Scientist: Which surface of the target does this nanobody cover? The target is a YpoC-like domain-containing protein from Mammaliicoccus.

Its sequence is: MIEKQDFIELEEQIEPLVINKQLKSDHAHQLLDQYYALIIGYIEQINQIDKFDISEISNYPVIPMNFEERYQYINDRIYHFMGYRQMVTLKDELIKMNARYQLKLKREAKLKQGD

The starting nanobody is: QLQLVESGGGLVQAGGSMRLSCAASGFISRYLVGWHRQAPGKQRELVAKIIAENPFYDDSVKGRFTISRDNTKNTVYLQMNSLKVEDTAVYYCAAKDLLSRDNEPYWGQGTQVTVSS

A model of the two together, with the target as the first chain:
């Protein structure tokens, strides 16, 4: 199960490499690959899907605004600091959106049981 | 377990082209998929890798090789153009599930590419 702490743990290792402009190393690439995988895995987890598919995102209840454009932006720049920054922003948005979505589901379930 | 099967290798003259295929037995859309090669007496080295739609190339092949994938066939390709004798090697496909704690890649059995002068 992917949690906020999993992102933070990678960010603590990536941020020094961003600051020192060391994103071209094999080590940096491994961390960025893992961070990207966490983003995709989190989308799968919070939307209860087995496999992320960019062509199906209109069917995902928890998906950020302008996601297709942002996804392409990230894919073009995974090993660039601007791509990393977008991934961090996206992670923050996904966490917030999932929190709101879980509250919505809890309220809807309570109303069904009362009715 | 994921199984990978390489194909498309063979003999080709220098300056020629060849396309390798790596067919997977399961979904690989979120995997890091790479092509590695091993020449006689050398260590296996990364040639190209792809995650999602983002390719990366070793400097020795940049501009000559193109990695791509077809999600409908669970297949990754390596298009090799302007081949040189030094490209002669056994080429291996590897796939790594970065969400797995094991973190060990799955490997194919390899396909021989021989470039003659």
């Amino acid at each position: 199960m992917i949690e906020k702490q999993d992102f933070i743990e990678l960010e603590e290792q990536i941020e020094p490499l961003v600051i020192n402009k060391q994103l071209k190393s094999d080590h940096a690439h491994q961390l960025l690959d893992q961070y990207y995988a966490l983003i995709i895995g989190y989308i799968e987890q919070i939307n209860q899907i087995d496999k992320f598919d960019i062509s199906e995102i209109s069917n995902y209840p928890v998906i950020p605004m302008n996601f297709e454009e942002r996804y392409q932006y990230i894919n073009d720049r995974i090993y660039h600091f601007m791509g990393y920054r977008q991934m961090v922003t996206l992670k923050d948005e996904l966490i917030k959106m999932n929190a709101r979505y879980q509250l919505k589901l809890k309220r809807e379930a309570k109303l069904k049981q009362g009715d | 377990q994921l199984q990978l099967v390489e194909s498309g290798g063979g003999l080709v003259q220098a300056g020629g082209s060849m396309r390798l295929s790596c067919a997977a037995s399961g979904f690989i859309s979120r995997y890091l998929v790479g092509w590695h090669r091993q020449a006689p007496g050398k260590q296996r080295e990364l040639v190209a890798k792809i995650i999602a739609e983002n390719p990366f190339y070793d400097d020795s092949v940049k501009g000559r090789f193109t990695i791509s994938r077809d999600n409908t066939k669970n297949t990754v390709y390596l298009q090799m153009n302007s081949l040189k004798v030094e490209d002669t090697a056994v080429y291996y496909c590897a796939a790594k599930d970065l969400l797995s704690r094991d973190n060990e890649p799955y490997w194919g059995q390899g396909t021989q590419v021989t470039v003659s002068s």

Colleague: It covers a mostly helical face with adjoining loops. The binder's CDR1 lies by target E44 and K51, CDR2 by target H29, D33, Y36, N75 and I78, and CDR3 along the target helix bearing A37 and L38. Numbering is sequential along each chain, with no antibody scheme. All structures and outcomes here are computed, so experiments might show something different.

Scientist: How do you rate the binder substitution R to D at position 30?

Colleague: Harmful, the prediction says. R30 forms a salt bridge with target E44, and the variant cannot be placed reliably. Aspartate presumably replaces that attraction with repulsion between like charges. The starting design remains the current lead.

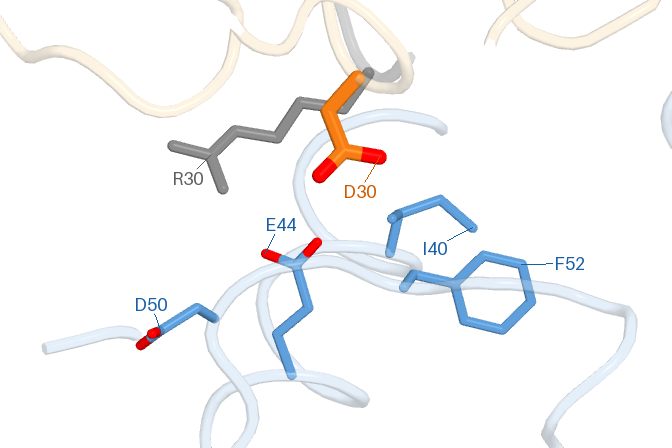
R to D at position 30, overlaid on the earlier pose, with the old side chain gray, the new orange, and target I40, E44, D50 and F52 blue. Each close-up shows one of several predicted models, with close polar atoms joined by dashes; the text goes by what most predictions agree on, which may be fewer bonds.

Scientist: Up, down or flat: binding after L to A at position 98?

Colleague: Down, as modelled. L98 in CDR3 rests against target D33, Q34 and A37, and with alanine the pose is uncertain. In this particular design, nothing seems to compensate for the lost packing.

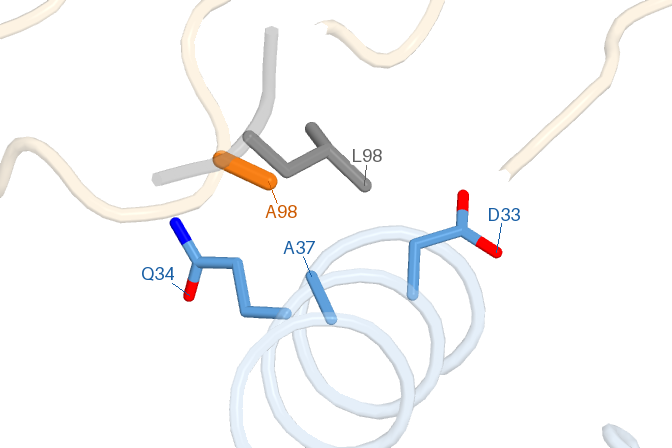
L to A at position 98, beside target D33, Q34 and A37.

Scientist: Which direction does binding move with A to V at position 52?

Colleague: Upward, by prediction. A52 in CDR2 touches target Y36, while valine also reaches target I40, probably filling a hydrophobic space more completely. Nearby, binder I51 gains contact with target A37, and binder E53 gains a hydrogen bond to target Y71. This becomes the current lead.

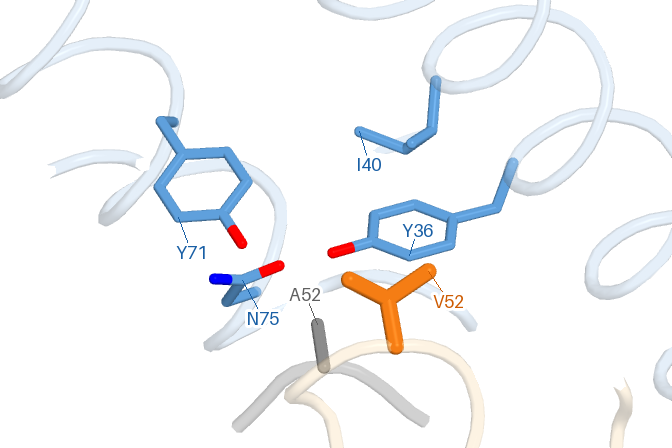
A to V at position 52, among target Y36, I40, Y71 and N75.

Scientist: Rate E to K at position 53 together with L to F at position 98.

Colleague: Very harmful, the prediction suggests. No dependable pose emerges. The first reverses the charge of the side chain bonded to target Y71, and the second brings a bulky ring to where leucine meets target D33, Q34 and A37. Either could be responsible.

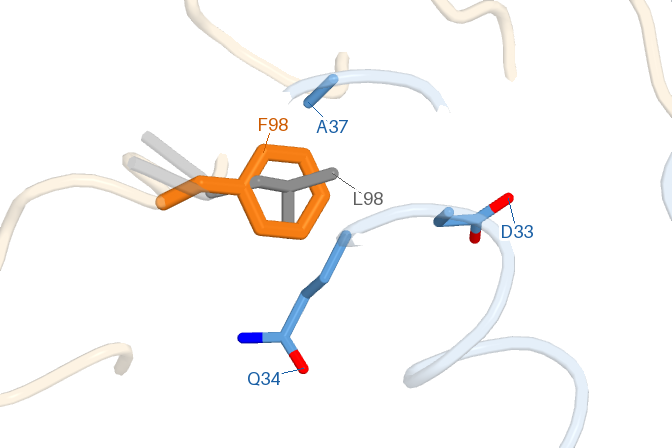
L to F at position 98, overlaid on the earlier pose, with target D33, Q34 and A37.

Scientist: Is binding up, down or flat after F to L at position 56?

Colleague: Predicted to go down. In the current lead, F56 of CDR2 lies against target H29 and Y79. The leucine variant has no clear placement, which suggests that these target rings prefer a flat aromatic partner to a branched one.

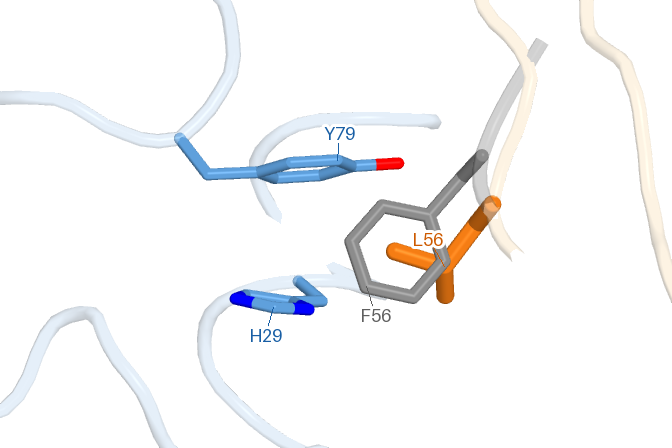
F to L at position 56, near target H29 and Y79.

Scientist: Which way does binding move with F to N at position 27?

Colleague: Nowhere much; computed binding stays about flat. F27 in CDR1 only grazes target D50 in the current lead, and asparagine just brushes target K51. There is apparently little to lose here, and the lead keeps its phenylalanine.

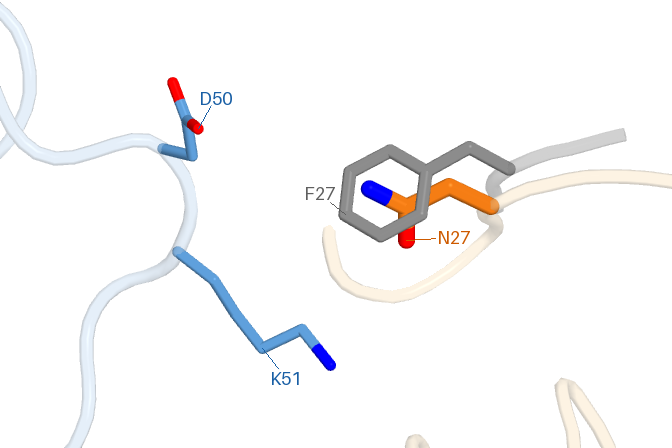
F to N at position 27, beside target D50 and K51.

Scientist: How would you rate L to F at position 99?

Colleague: Expected to be harmful. L99 in CDR3 nestles against target A37 and L38, and phenylalanine leaves the pose in doubt. Both side chains are hydrophobic, so the ring's size or shape may be the trouble.

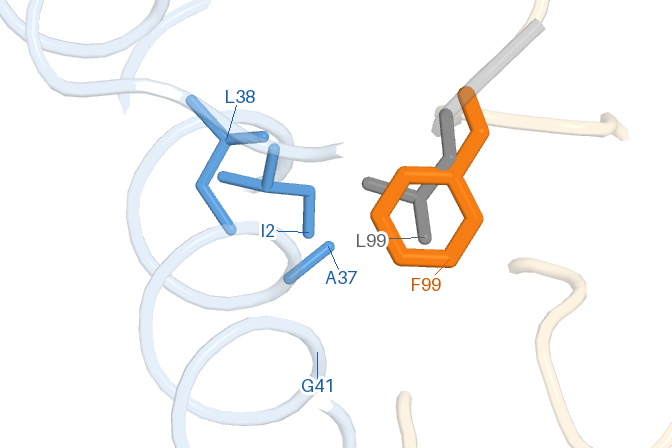
L to F at position 99, with target I2, A37, L38 and G41.

Scientist: Up, down or flat after E to F at position 53?

Colleague: Sharply down in the prediction. E53 both leans on target Y71 and hydrogen-bonds to it, whereas the variant finds no reliable fit. Phenylalanine has no oxygen to accept that bond, so I infer that the polar contact matters.

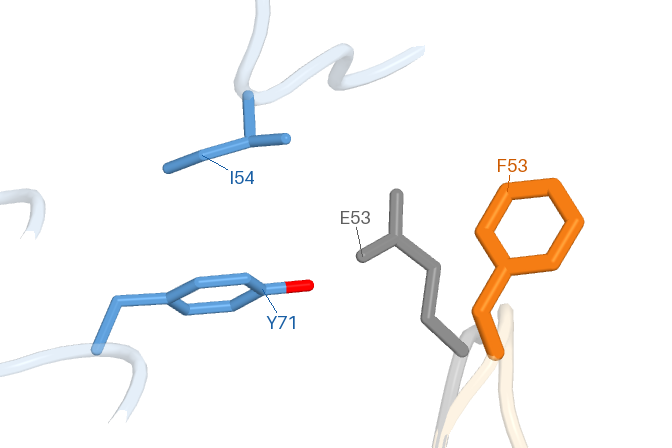
E to F at position 53, overlaid on the earlier pose, with target I54 and Y71.

Scientist: Where does binding go with V to K at position 52?

Colleague: Steeply downward, as modelled. V52 sits against target Y36 and I40, and the lysine variant has no settled position. Burying a long, charged side chain on that hydrophobic patch is probably costly.

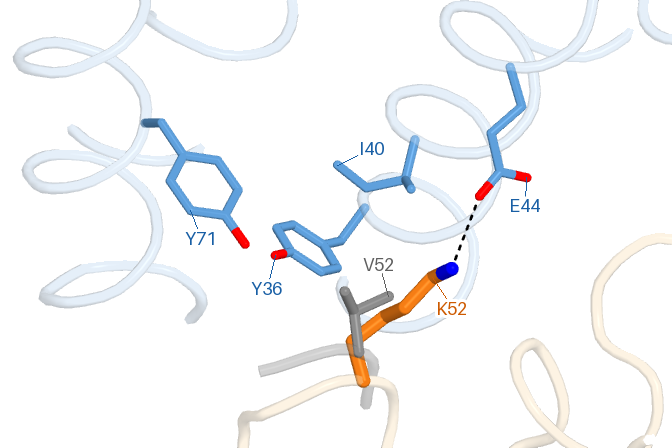
V to K at position 52, among target Y36, I40, E44 and Y71.

Scientist: Rate K to Y at position 49 for its effect on binding.

Colleague: Predicted to be very harmful. K49 in CDR2 makes a salt bridge with target D33, which neutral tyrosine cannot reproduce. With no trustworthy structure for the variant, the lost charge is a plausible cause, though the ring's bulk could contribute.

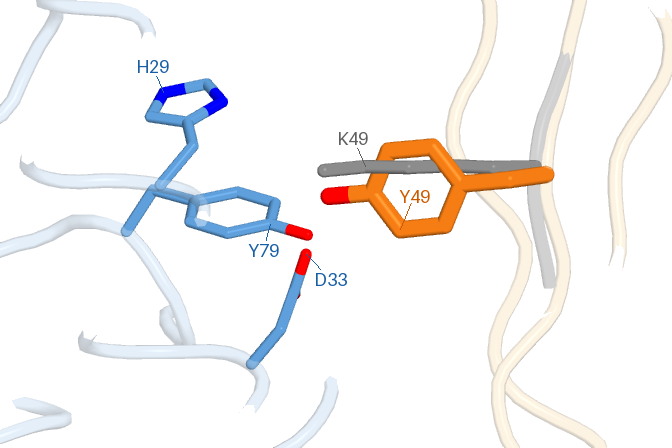
K to Y at position 49, overlaid on the earlier pose, with target H29, D33 and Y79.

Scientist: This round has E to D at position 53. Up, down or flat?

Colleague: Up, by prediction. Aspartate keeps the hydrogen bond and packing with target Y71, while binder I51 loses contact with target D33. The shorter acid may be easier to hold in place, but the contacts don't explain the gain. The current lead now carries V52 and D53.

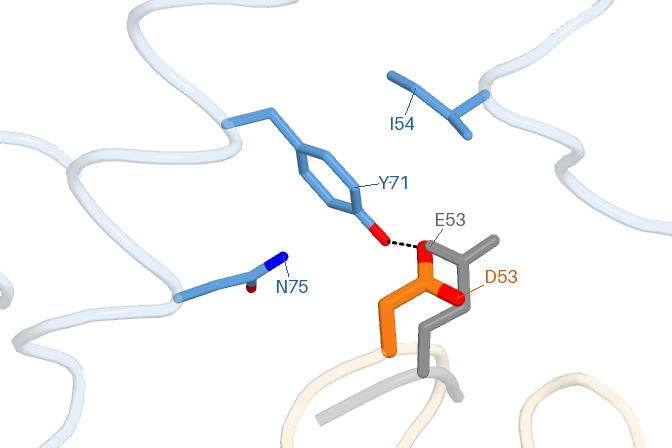
E to D at position 53, near target I54, Y71 and N75.

Scientist: Which direction does binding take with V to L at position 52 plus L to N at position 98?

Colleague: Far downward in the prediction, with the pose unresolved. Leucine may crowd target Y36 and I40 where valine fits, and asparagine brings a polar amide to the contact with target D33, Q34 and A37. This round cannot separate the two effects.

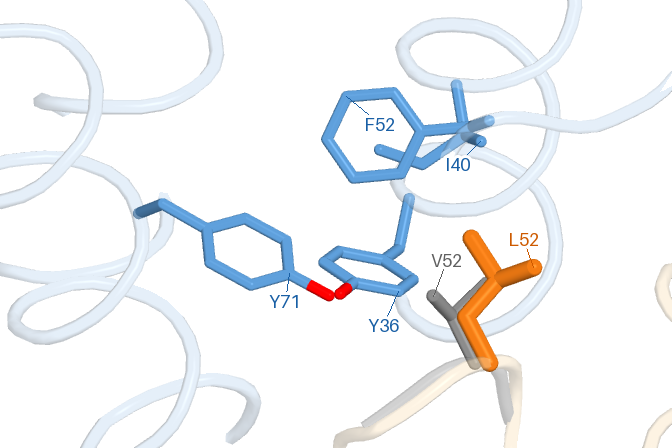
V to L at position 52, among target Y36, I40, F52 and Y71.

Scientist: How do you rate S to D at position 29 with N to Y at position 54?

Colleague: Harmful, as modelled. S29 in CDR1 hardly reaches target K51, whereas aspartate meets it in a salt bridge. In CDR2, tyrosine keeps asparagine's packing against target N75 and I78 but loses its hydrogen bond to the N75 backbone. Binder F27, I51 and D53 also lose packing against target K51, A37 and Y71, respectively. Those losses seem to outweigh the new bridge, though neither substitution can be singled out.

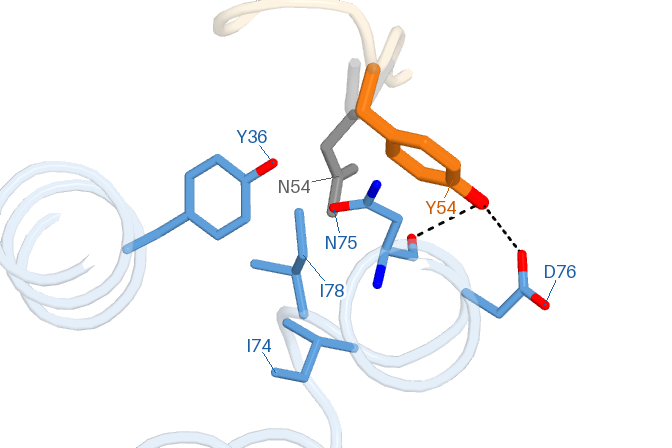
N to Y at position 54, with target Y36, I74, N75, D76 and I78.

Scientist: Up, down or flat: binding after I to L at position 51?

Colleague: Roughly flat, by prediction. I51 in CDR2 touches target Y36 and A37, while leucine touches target D33 and Y36. Binder D53 loses packing with target Y71, and binder N54 with target I78. A similar hydrophobic side chain seems tolerated despite these shifts, and the current lead retains isoleucine.

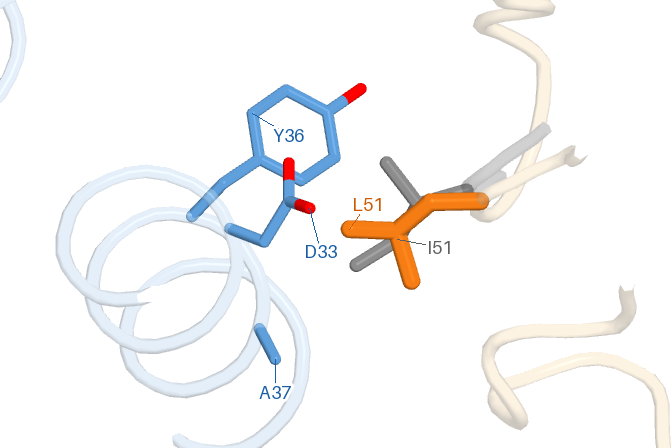
I to L at position 51, beside target D33, Y36 and A37.

Scientist: Which way does binding move with D to M at position 53 and N to T at position 54?

Colleague: Strongly downward, as computed. Binder D53 hydrogen-bonds to target Y71, and binder N54 to the backbone of target N75, but the variant cannot be positioned with confidence. Losing the acid would fit the earlier setbacks at position 53, although branched threonine may also sit poorly.

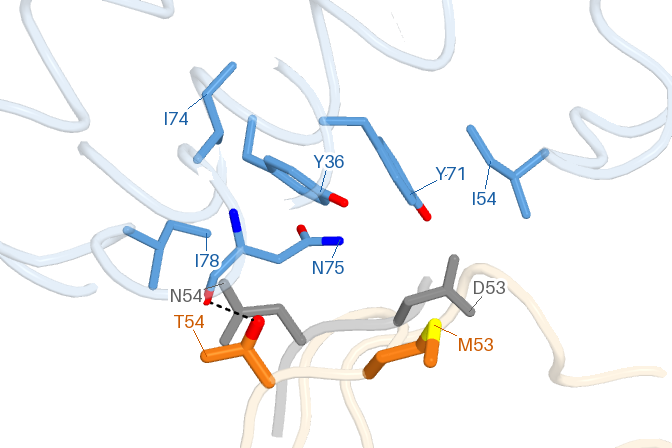
D to M at position 53 and N to T at position 54, with target Y36, Y71, N75 and I78.

Scientist: Rate F to S at position 27 combined with L to S at position 98.

Colleague: Expected to be very harmful. In the current lead, F27 rests on target K51, and L98 on target D33, Q34 and A37. Small, polar serines remove hydrophobic surface from two loops at once, which may be why no convincing pose appears. Each one's share is unknown.

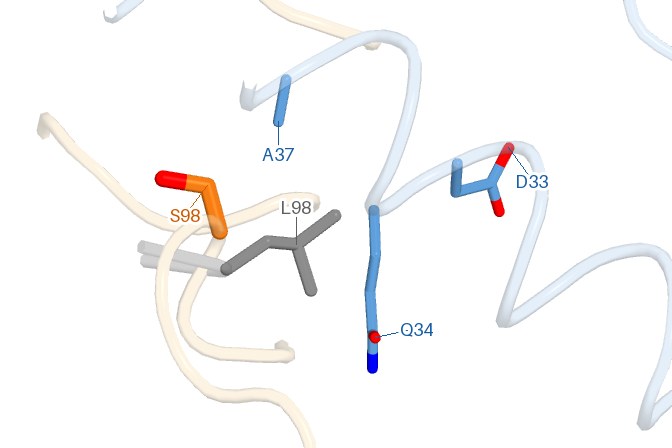
L to S at position 98, beside target D33, Q34 and A37.

Scientist: Is binding up, down or flat after I to R at position 51?

Colleague: Well down, in the prediction. Isoleucine lies against target Y36 and A37, and arginine leaves the binding mode unclear. Since leucine is tolerated, arginine's length or charge is the likely problem, even with acidic target D33 nearby.

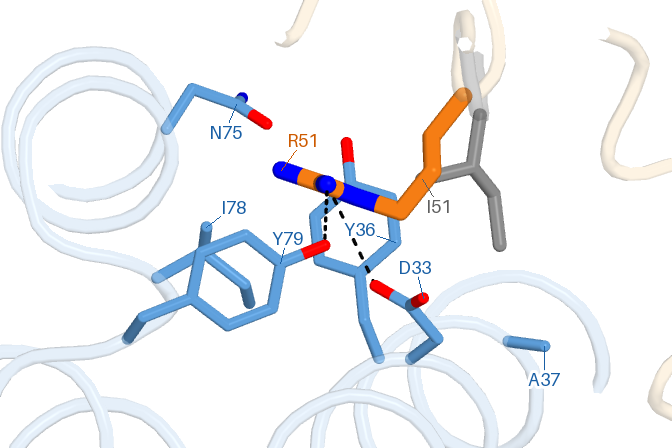
I to R at position 51, with target D33, Y36, A37, N75, I78 and Y79.

Scientist: Which direction does binding move with F to Y at position 56?

Colleague: Nowhere; it is predicted to stay about level. Tyrosine meets target H29 and Y79 just as phenylalanine does. Set beside the leucine result, this suggests that the ring matters and the hydroxyl adds little. F56 stays in the current lead.

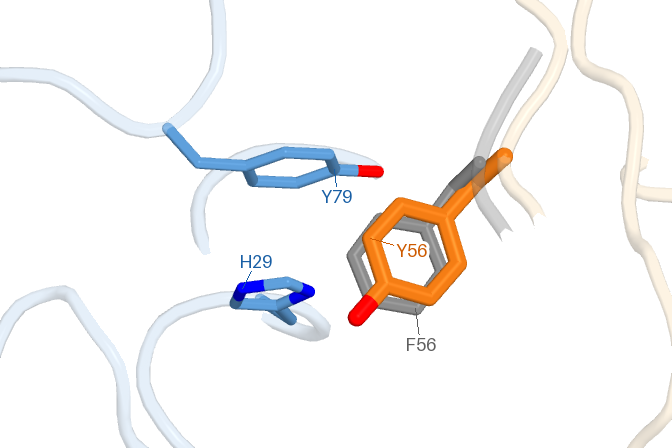
F to Y at position 56, near target H29 and Y79.

Scientist: How do you rate N to A at position 54 together with L to A at position 98?

Colleague: Highly beneficial, by prediction, and both are carried forward. Binder A54 gives up the hydrogen bond to the target N75 backbone, keeps packing against target N75 and I78, and adds target Y36. Binder A98 only skims target D33, Q34 and A37, where leucine makes full contact. Elsewhere, binder F27 gains packing with target D50, and binder S29 and K49 gain hydrogen bonds to target E44 and H29, respectively. Binder I51 loses target Y36 and A37.

Smaller side chains may let the nanobody settle differently. Alanine at position 98 alone lowers predicted binding in the starting design, and alanine at position 54 is never tried alone, so the credit goes to the pair in this background.

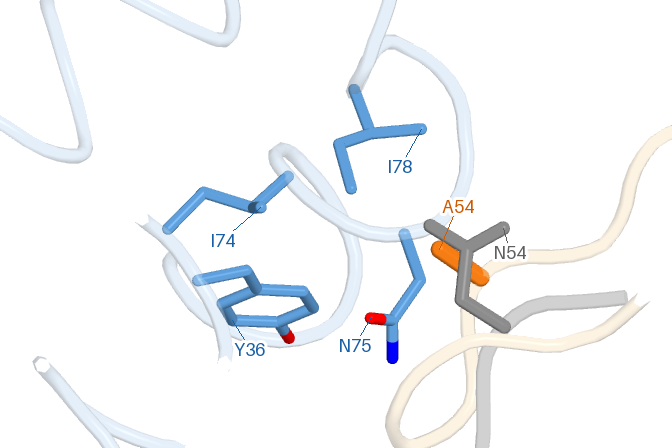
N to A at position 54, among target Y36, I74, N75 and I78.

Scientist: Which design comes out best overall?

Colleague: That one, which differs from the start by carrying V52, D53, A54 and A98. Its predicted binding is far better than the starting nanobody's, and its interface is modelled with confidence.

Its sequence is: QLQLVESGGGLVQAGGSMRLSCAASGFISRYLVGWHRQAPGKQRELVAKIIVDAPFYDDSVKGRFTISRDNTKNTVYLQMNSLKVEDTAVYYCAAKDALSRDNEPYWGQGTQVTVSS

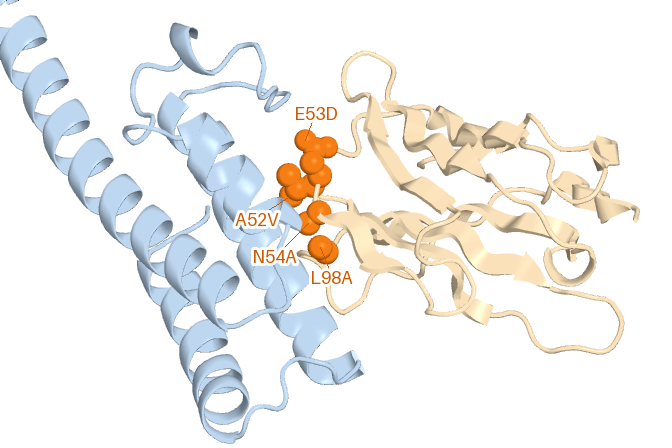
The whole final complex, with the target pale blue, the binder pale orange, and side chains that differ from the start as orange spheres.

Scientist: So what does this target want from a binder?

Colleague: The predictions favor an interface built around CDR2. They favor lysine at position 49 for target D33, an aliphatic side chain at position 51, and valine at position 52 for target Y36, I40 and Y71. Position 53 does best with an acid, preferably aspartate, bonded to target Y71, and position 56 with an aromatic ring against target H29 and Y79. Alanines at positions 54 and 98 are favored as a pair. On either side, binder R30 supplies a positive charge for target E44, and binder L99 covers target A37 and L38, while position 27 looks more forgiving.

They argue against giving up the charges at positions 30, 49 and 53, putting long, charged side chains at positions 51 or 52, removing the ring at position 56, or adding one at position 99. On this surface, the predictions appear to favor side chains that fit well together over extra bulk or one more salt bridge.